Reshaping a minibinder against a mycobacterial glyoxalase-family protein

A tryptophan near the C-terminus is the landmark of this site on the target, a glyoxalase/bleomycin resistance protein/dioxygenase from Mycobacterium. It sits on a helix, and the site extends from there to strands bearing aromatic and charged side chains. All structures and binding outcomes here are computational estimates, and none has been measured.

The target sequence is: MTNLANLDCMNVQPIPEGYTSLTPFLVVDGAEAAISFYIDVFGATLVEKMAGPNDTIAHAELDFGHGRLQLSDPNPGYHLEAPGRTESVTHSVVFYCTDVDAVLARAQRAGATVREEAQTFVTGDRFGSIVDPFGQRWSIMTRVEDMDPAEREHRLASWGADNL

The starting 65-residue minibinder is: SREERIETAKKLLRRALEIIMKGKASEGEKREIRRLASEAARLAADTTELQIVARSLIDLAKAMR

The predicted pose of the binder on its target:
């Protein structure tokens, strides 16, 4: 009798559909406004929002299409603090999208500070970076040209001769 | 200073690129490319352009024979 309950036939998906092995959790002062910002700027959709005391957000989850983000308001009892007002950060998130310019424009209109203006690098990566109104650092990236390793090497060598 | 970190990062990336431009790399040379690029990325953590370069050099090293 064949045992069909072995590991190859498991019904449980330990990593649920729609998730990767990593899901960032951000602490933001003003999580309700941050949800609106991430929806407007990044095109995220709200998956879940759980209220906390005094109109705070105890937990929220946003679907970015190719990954998810979780966030909450600060909670000192669990040592959850929003980023400070310093130039130092402990993390940065890279958001891959189809149109860096559109994302940066929306972010700036919504109150983000542009750290690096949109530009296209010789590797076919168009990028910019921001700090959002809640102190979170984001890099915004779009692959605008695919190239094989030989062409990438050639372009990097040429760029390096002038810049390195 | 930041300027000094960026200049050091560029020197490390230049050396990594020089190894790649030889066309072939031993496993030891591939490890050296990764080491140089990783250190450059650390020194230039606030500079997206140099982060892209560092990642690209690591990827090129993986593709070398």
């Amino acid at each position: 009798m064949t045992n069909l309950a072995n590991l190859d036939c498991m019904n449980v998906q330990p990593i649920p559909e729609g998730y990767t092995s990593l899901t960032p959790f951000l602490v933001v002062d003003g999580a309700e406004a941050a949800i609106s910002f991430y929806i407007d700027v990044f095109g995220a959709t709200l998956v879940e929002k759980m209220a906390g005391p005094n109109d705070t957000i105890a937990h929220a989850e946003l679907d970015f299409g190719h990954g998810r983000l979780q966030l909450s308001d600060p909670n000192p009892g669990y040592h959850l603090e929003a980023p400070g007002r310093t130039e130092s950060v402990t993390h940065s998130v890279v958001f891959y999208c189809t149109d860096v310019d559109a994302v940066l424009a929306r972010a700036q209109r919504a109150g983000a500070t542009v750290r690096e203006e949109a530009q296209t690098f010789v590797t076919g990566d168009r990028f910019g970076s921001i700090v959002d109104p809640f102190g979170q650092r984001w890099s915004i990236m779009t692959r605008v040209e695919d190239m094989d390793p030989a062409e990438r090497e050639h372009r990097l060598a040429s760029w390096g001769a002038d810049n390195l | 200073s930041r300027e000094e970190r960026i200049e050091t990062a560029k020197k490390l990336l230049r050396r990594a690129l020089e190894i790649i431009m030889k066309g072939k790399a031993s496993e030891g040379e591939k490890r050296e490319i990764r080491r140089l690029a990783s250190e450059a990325a650390r020194l230039a953590a606030d500079t997206t352009e140099l982060q892209i370069v560092a990642r690209s050099l690591i990827d090129l090293a993986k593709a070398m024979r």

On the binder's first helix, Lys10, Leu13 and Arg14 gather around the target's terminal Leu164, while Leu17 and Met21 rest on target Ala157. On its third helix, Thr48 hydrogen-bonds to target Glu116, Glu49 and Val53 meet target Phe121 and Trp159, and Ile52 lies against target Phe121, Thr123, Phe127 and Met141. Each mutant is made from the best design so far, the incumbent, and compared with it.

With K10Y and M21W in place, the target is predicted to be engaged worse than by the starting design. Binder Lys10 normally lies against target Leu164, and Met21 against target Glu153 and Ala157. The mutant has no reliable modelled placement, so crowding by the aromatic rings is only a guess, and either change could be responsible.

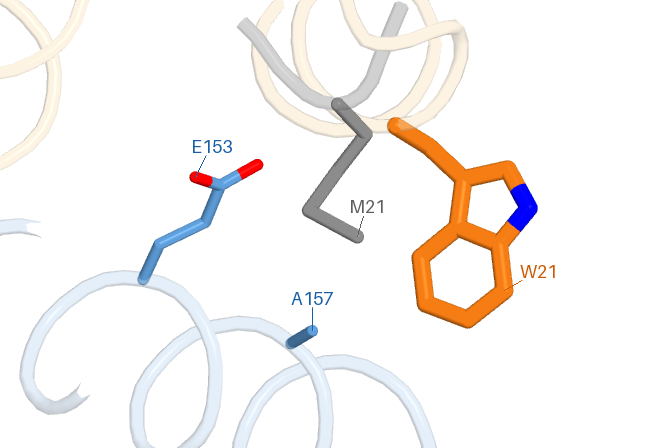
M21W beside target Glu153 and Ala157, with the old side chain gray, the new one orange and target residues blue. Here and below, any dashes link polar atoms that lie close in one sampled model; the description keeps to bonds found in a majority of the models.

L13M and I20L, when placed in the incumbent, leave predicted binding about where it was. Binder Met13 touches target Leu164 just as leucine does, and Leu20 makes fuller contact with target Glu153. Elsewhere, binder Val53 and Leu57 pick up target Leu156, while Ile52 loses target Thr123. These conservative swaps seem to redistribute the packing without improving it, and the starting design stays.

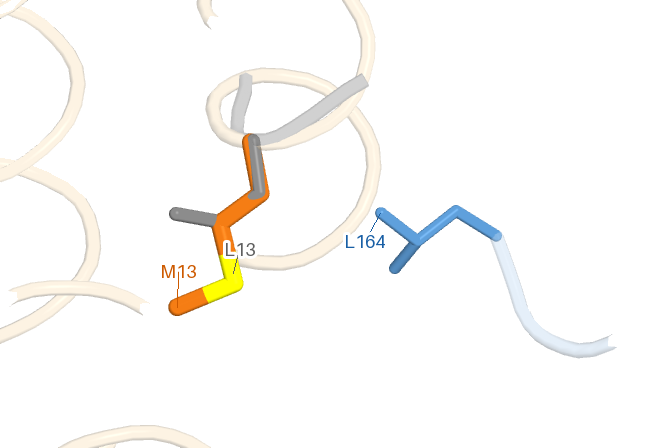
L13M next to target Leu164.

I20V and S56E, applied to this binder, yield a tighter predicted binder of the target. On the third helix, Ser56 only grazes the target, whereas Glu56 hydrogen-bonds to target Thr123 and forms a salt bridge with target Arg152. Binder Val20 settles against target Glu153, and binder Arg55 gains a salt bridge with target Asp125. The new pairings plausibly outweigh the costs, which include like charges near Glu56 and Arg55 (target Asp125 and Arg143, respectively) and the loss of binder Glu49's hydrogen bond to target Trp159. Both changes are carried forward, with the credit undivided.

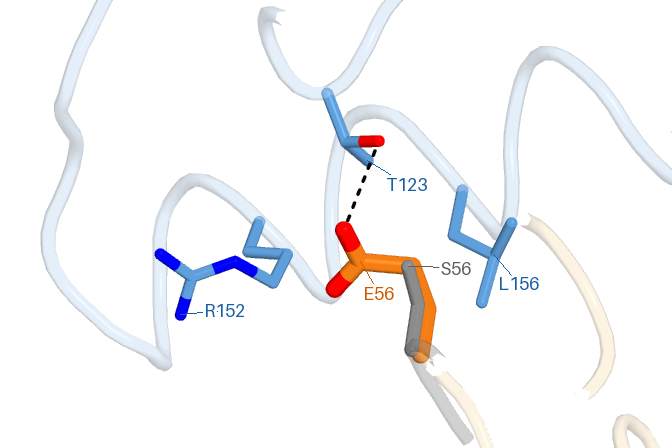
S56E among target Thr123, Arg152 and Leu156.

With V20Y, T48F and I52L in place, modelled engagement is far worse than the incumbent's, and no dependable complex emerges. Phenylalanine lacks the hydroxyl that binder Thr48 offers target Glu116, leucine alters the shape presented to target Phe121 and Phe127, and tyrosine adds bulk by target Glu153. Any of these could contribute.

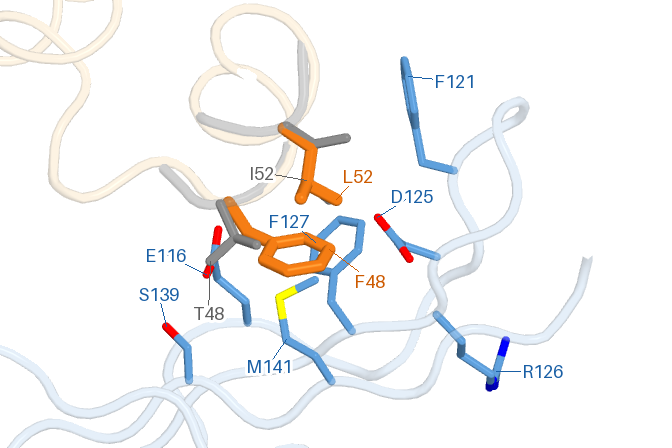
T48F and I52L laid onto the earlier design's pose, near target Glu116, Phe121, Phe127 and Met141.

R14K, I52S and E56Q, introduced together, shift predicted binding very unfavorably. The mutant cannot be placed with confidence, leaving only the old contacts to reason from. Serine would strip hydrophobic cover from target Phe121 and Phe127, neutral glutamine cannot form the salt bridge with target Arg152, and lysine may not reproduce binder Arg14's hydrogen bond to the backbone of target Leu164.

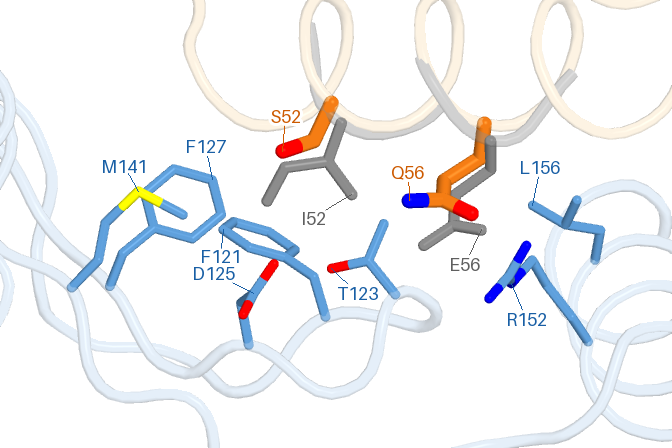
E56Q and I52S with target Phe121, Thr123, Phe127 and Arg152.

T47K yields a binder expected to be looser than the incumbent. This position is in the loop just before the binder's third helix, and threonine and lysine alike only brush target Glu116. Farther along, binder Glu56 loses its hydrogen bond to target Thr123. That may reflect a small shift in seating, but the local contacts do not explain the result.

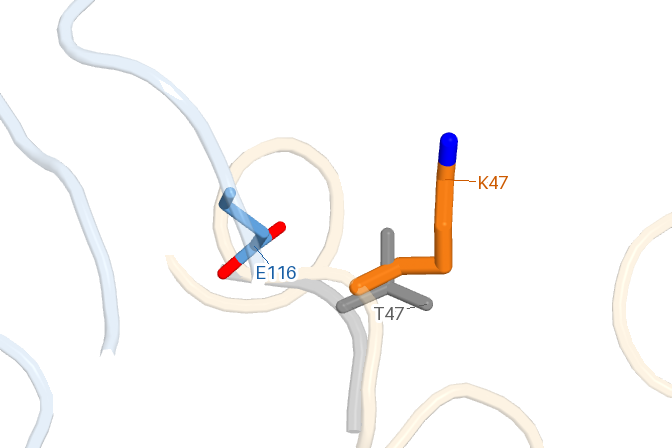
T47K beside target Glu116.

With L17F, R55E and E56D in place, the target is engaged less well in the prediction. Binder Phe17 keeps leucine's contacts and adds target Gly160, but reversing the charge at position 55 removes the salt bridge with target Asp125. Binder Asp56 still pairs with target Arg152, yet loses the hydrogen bond to Thr123, perhaps because it is a carbon shorter than glutamate. The polar losses are a likely cause, though the changes cannot be separated.

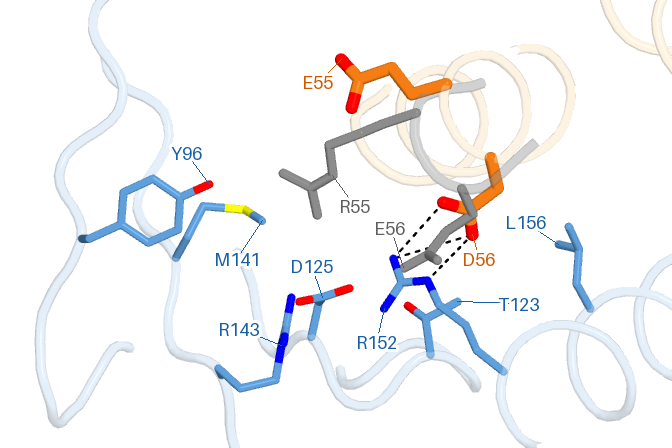
E56D and R55E with target Thr123, Asp125, Arg143 and Arg152.

L50I, I52K and L60M, when placed in the incumbent, shift computed binding sharply for the worse, with no trustworthy pose to inspect. In the incumbent, Leu50 skims target Trp159, Leu60 rests on target Glu153, and Ile52 covers target Phe121 and Phe127. Burying a lysine's charge in that hydrophobic patch is the natural suspect, although the other changes may share the blame.

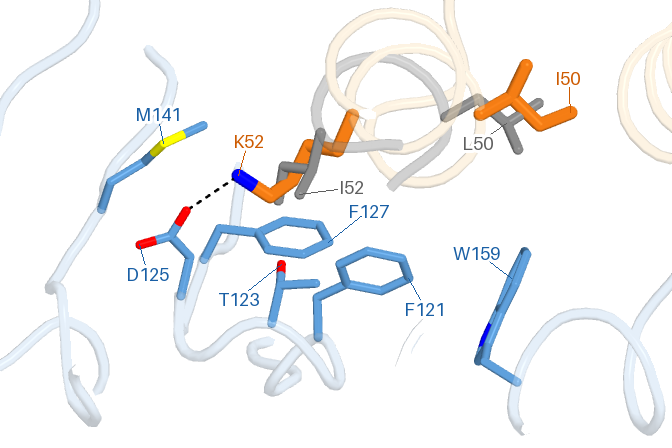
I52K and L50I with target Phe121, Phe127, Met141 and Trp159.

V53A, applied alone, yields a tighter predicted binder. Alanine gives up valine's contact with target Leu156 but still meets Phe121 and Trp159. Around it, binder Glu49 regains its hydrogen bond to target Trp159, Leu50 comes to rest on the same tryptophan, and Glu56 reaches target Leu156. The smaller side chain probably lets the third helix sit more snugly, so that its neighbors do more. V53A joins the incumbent.

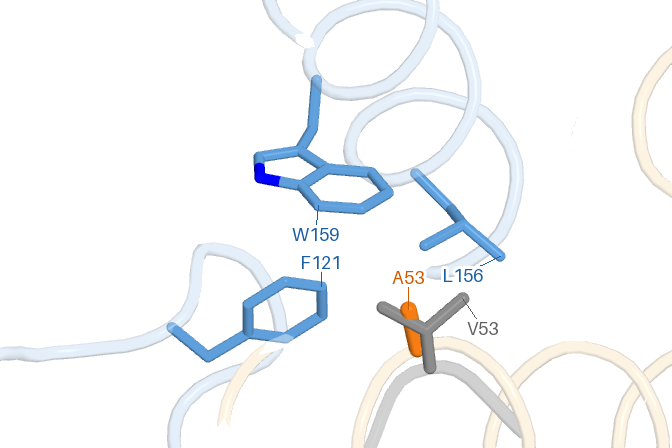
V53A among target Phe121, Leu156 and Trp159.

With E56S and I58R in place, predicted engagement falls below the incumbent's. Returning binder position 56 to serine removes the hydrogen bond to target Thr123 and the salt bridge with Arg152, leaving only glancing contacts. Neither isoleucine nor arginine at binder position 58 holds onto the target, so the missing glutamate is the likelier explanation.

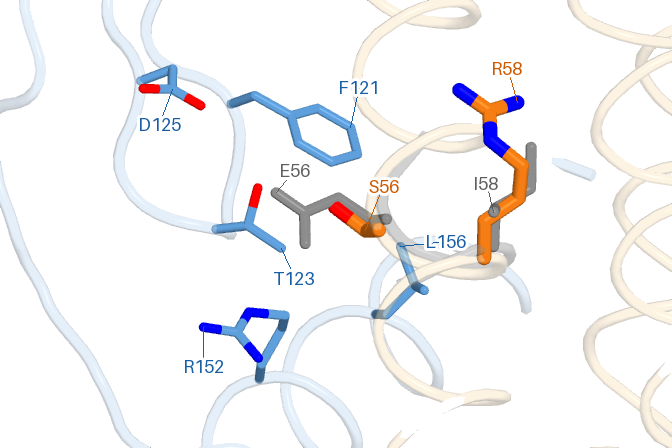
E56S and I58R with target Thr123, Asp125, Arg152 and Leu156.

E49D and I52V, put into the incumbent, make modelled binding much less favorable, and the binder's placement becomes uncertain. Each change preserves the chemistry while removing a carbon. Binder Glu49 reaches target Trp159 for a hydrogen bond, and Ile52 spans target Phe121, Phe127 and Met141, so reach appears to matter at one or both positions.

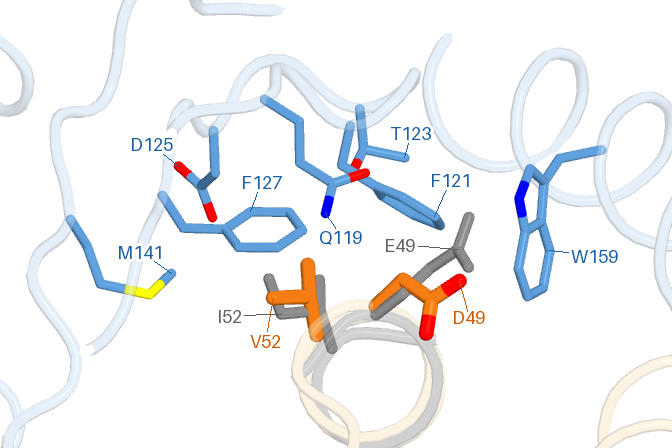
I52V and E49D with target Phe121, Phe127, Met141 and Trp159.

R14K and E56M yield a looser binder in the prediction. Binder Lys14 still leans on target Leu164 but lacks arginine's hydrogen bond to its backbone. Binder Met56 likewise lies along target Thr123 and Arg152 without the hydrogen bond or salt bridge. Together they suggest that packing alone does not make up for the lost polar interactions.

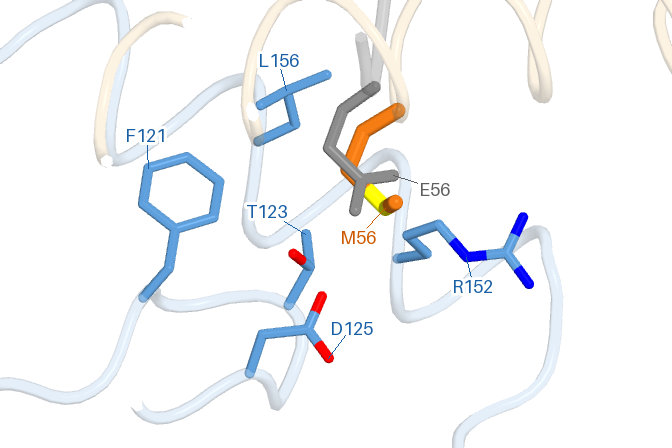
E56M near target Thr123, Asp125, Arg152 and Leu156.

With L50K and A53S in place, the target is expected to be engaged far worse, and no convincing bound arrangement appears. In the incumbent, Leu50 and Ala53 both lie against target Trp159, and Ala53 also meets target Phe121. Serine is nearly as small as alanine, so the trouble may be the added hydroxyl, the lysine's charge, or both on this aromatic surface.

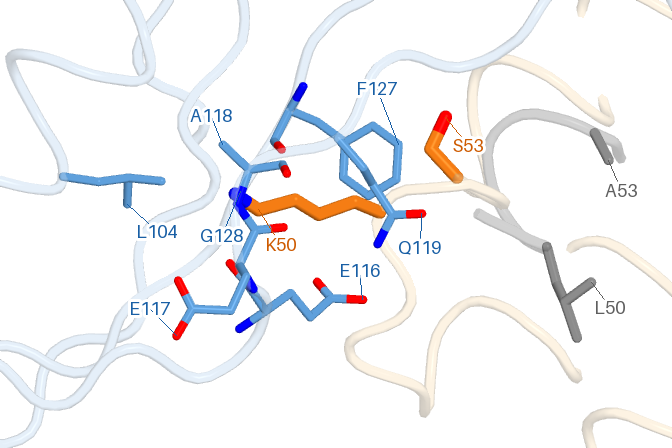
A53S and L50K laid onto the earlier design's pose, with target Glu116, Gln119 and Phe127 among the residues drawn.

T47V, K62E and A63V, when placed in the incumbent, shift predicted binding favorably. Binder Val47 makes only the faint contact with target Glu116 that threonine does, and position 62 has no lasting target contact with either charge. Val63, however, reaches target Pro149, which alanine does not. This extra hydrophobic contact at the end of the third helix is a plausible source of the gain, but no mutant isolates it. All three changes are kept.

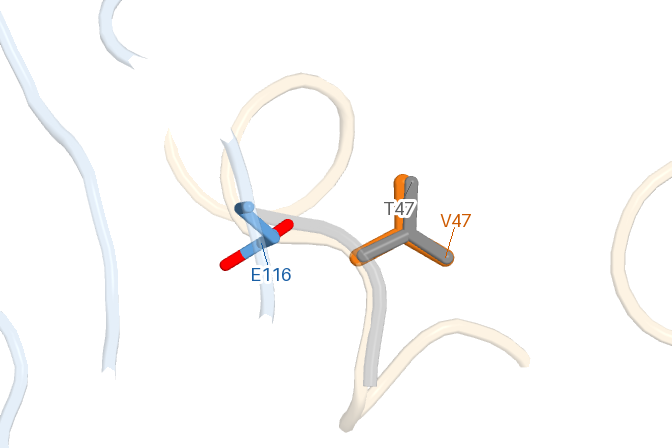
T47V beside target Glu116.

E56L, applied to this binder, yields a far looser predicted binder. Leucine touches target Phe121 and Thr123 but can neither hydrogen-bond to the threonine through its side chain nor pair with target Arg152. Binder Ala53 also loses target Phe121, and binder Leu17 trades target Leu156 for Gly160. As a lone change, this is the clearest evidence that position 56 benefits from glutamate's polar tip.

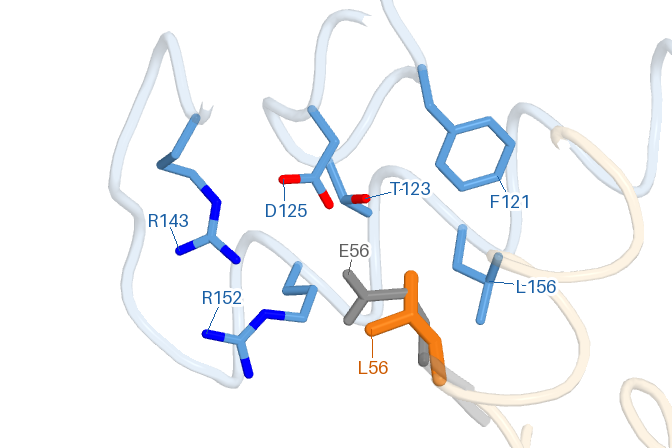
E56L with target Phe121, Thr123, Arg152 and Leu156.

With K10R, E49Q and R55E in place, computed engagement is worse than the incumbent's. Binder Arg10 adds a hydrogen bond to the backbone of target Asn163. Binder Gln49 stays against target Phe121 and Trp159 but hydrogen-bonds to Gln119 in place of the tryptophan, and Glu55 again forfeits the salt bridge with target Asp125. The new bonds apparently do not repay those lost, and the incumbent stays.

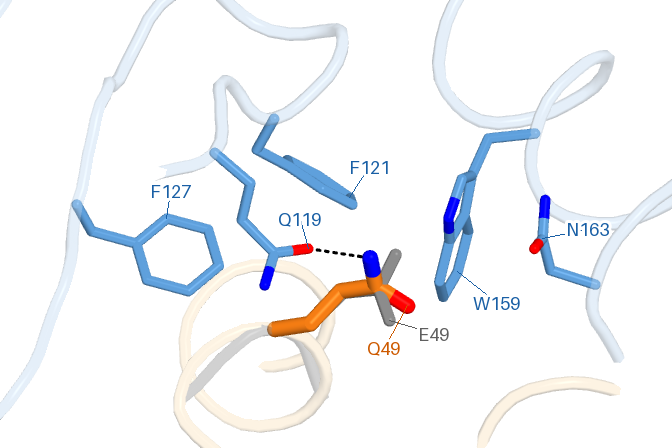
E49Q with target Gln119, Phe121 and Trp159.

The best design overall carries I20V, T47V, V53A, S56E, K62E and A63V. It is predicted to bind far better than the starting design, and its interface is modelled with confidence.

Its sequence is: SREERIETAKKLLRRALEIVMKGKASEGEKREIRRLASEAARLAADVTELQIAARELIDLAEVMR

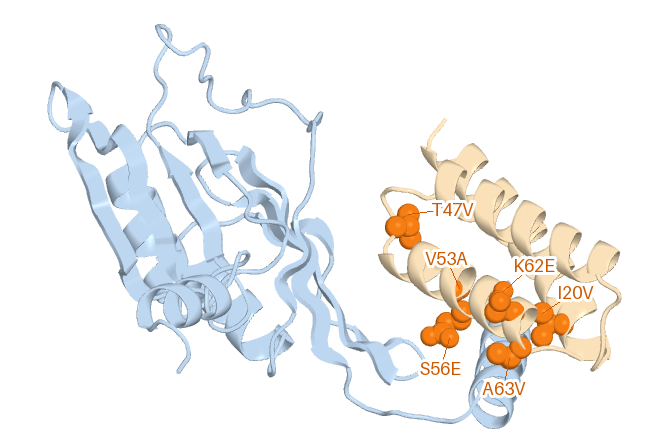
The whole final complex, with the target pale blue, the binder pale orange and side chains that differ from the start as orange spheres.

For this target, the predictions favor a third helix with a closely fitted hydrophobic center: isoleucine at binder position 52 over target Phe121, Phe127 and Met141, a small nonpolar alanine at 53, and leucine at 50 against target Trp159. Around that center they favor polar side chains that reach specific partners. Binder Glu56, joining target Thr123 and Arg152, has the best support. The cases for binder Arg55 at target Asp125, Glu49 at target Trp159 and Thr48 at target Glu116 rest on combined changes, as do those for Ile52 and Leu50. At the edges, the favored design holds target Leu164 with binder Lys10, Leu13 and Arg14, and covers target Pro149 with binder Leu60 and Val63.

The predictions argue against replacing Ile52, since every mutant that does so fares far worse, even with leucine or valine. They also disfavor designs that shorten or neutralize Glu56, reverse the charge at 55, put lysine at 47, bring polar groups to 50 and 53, or add large aromatic side chains at the positions tried around the rim.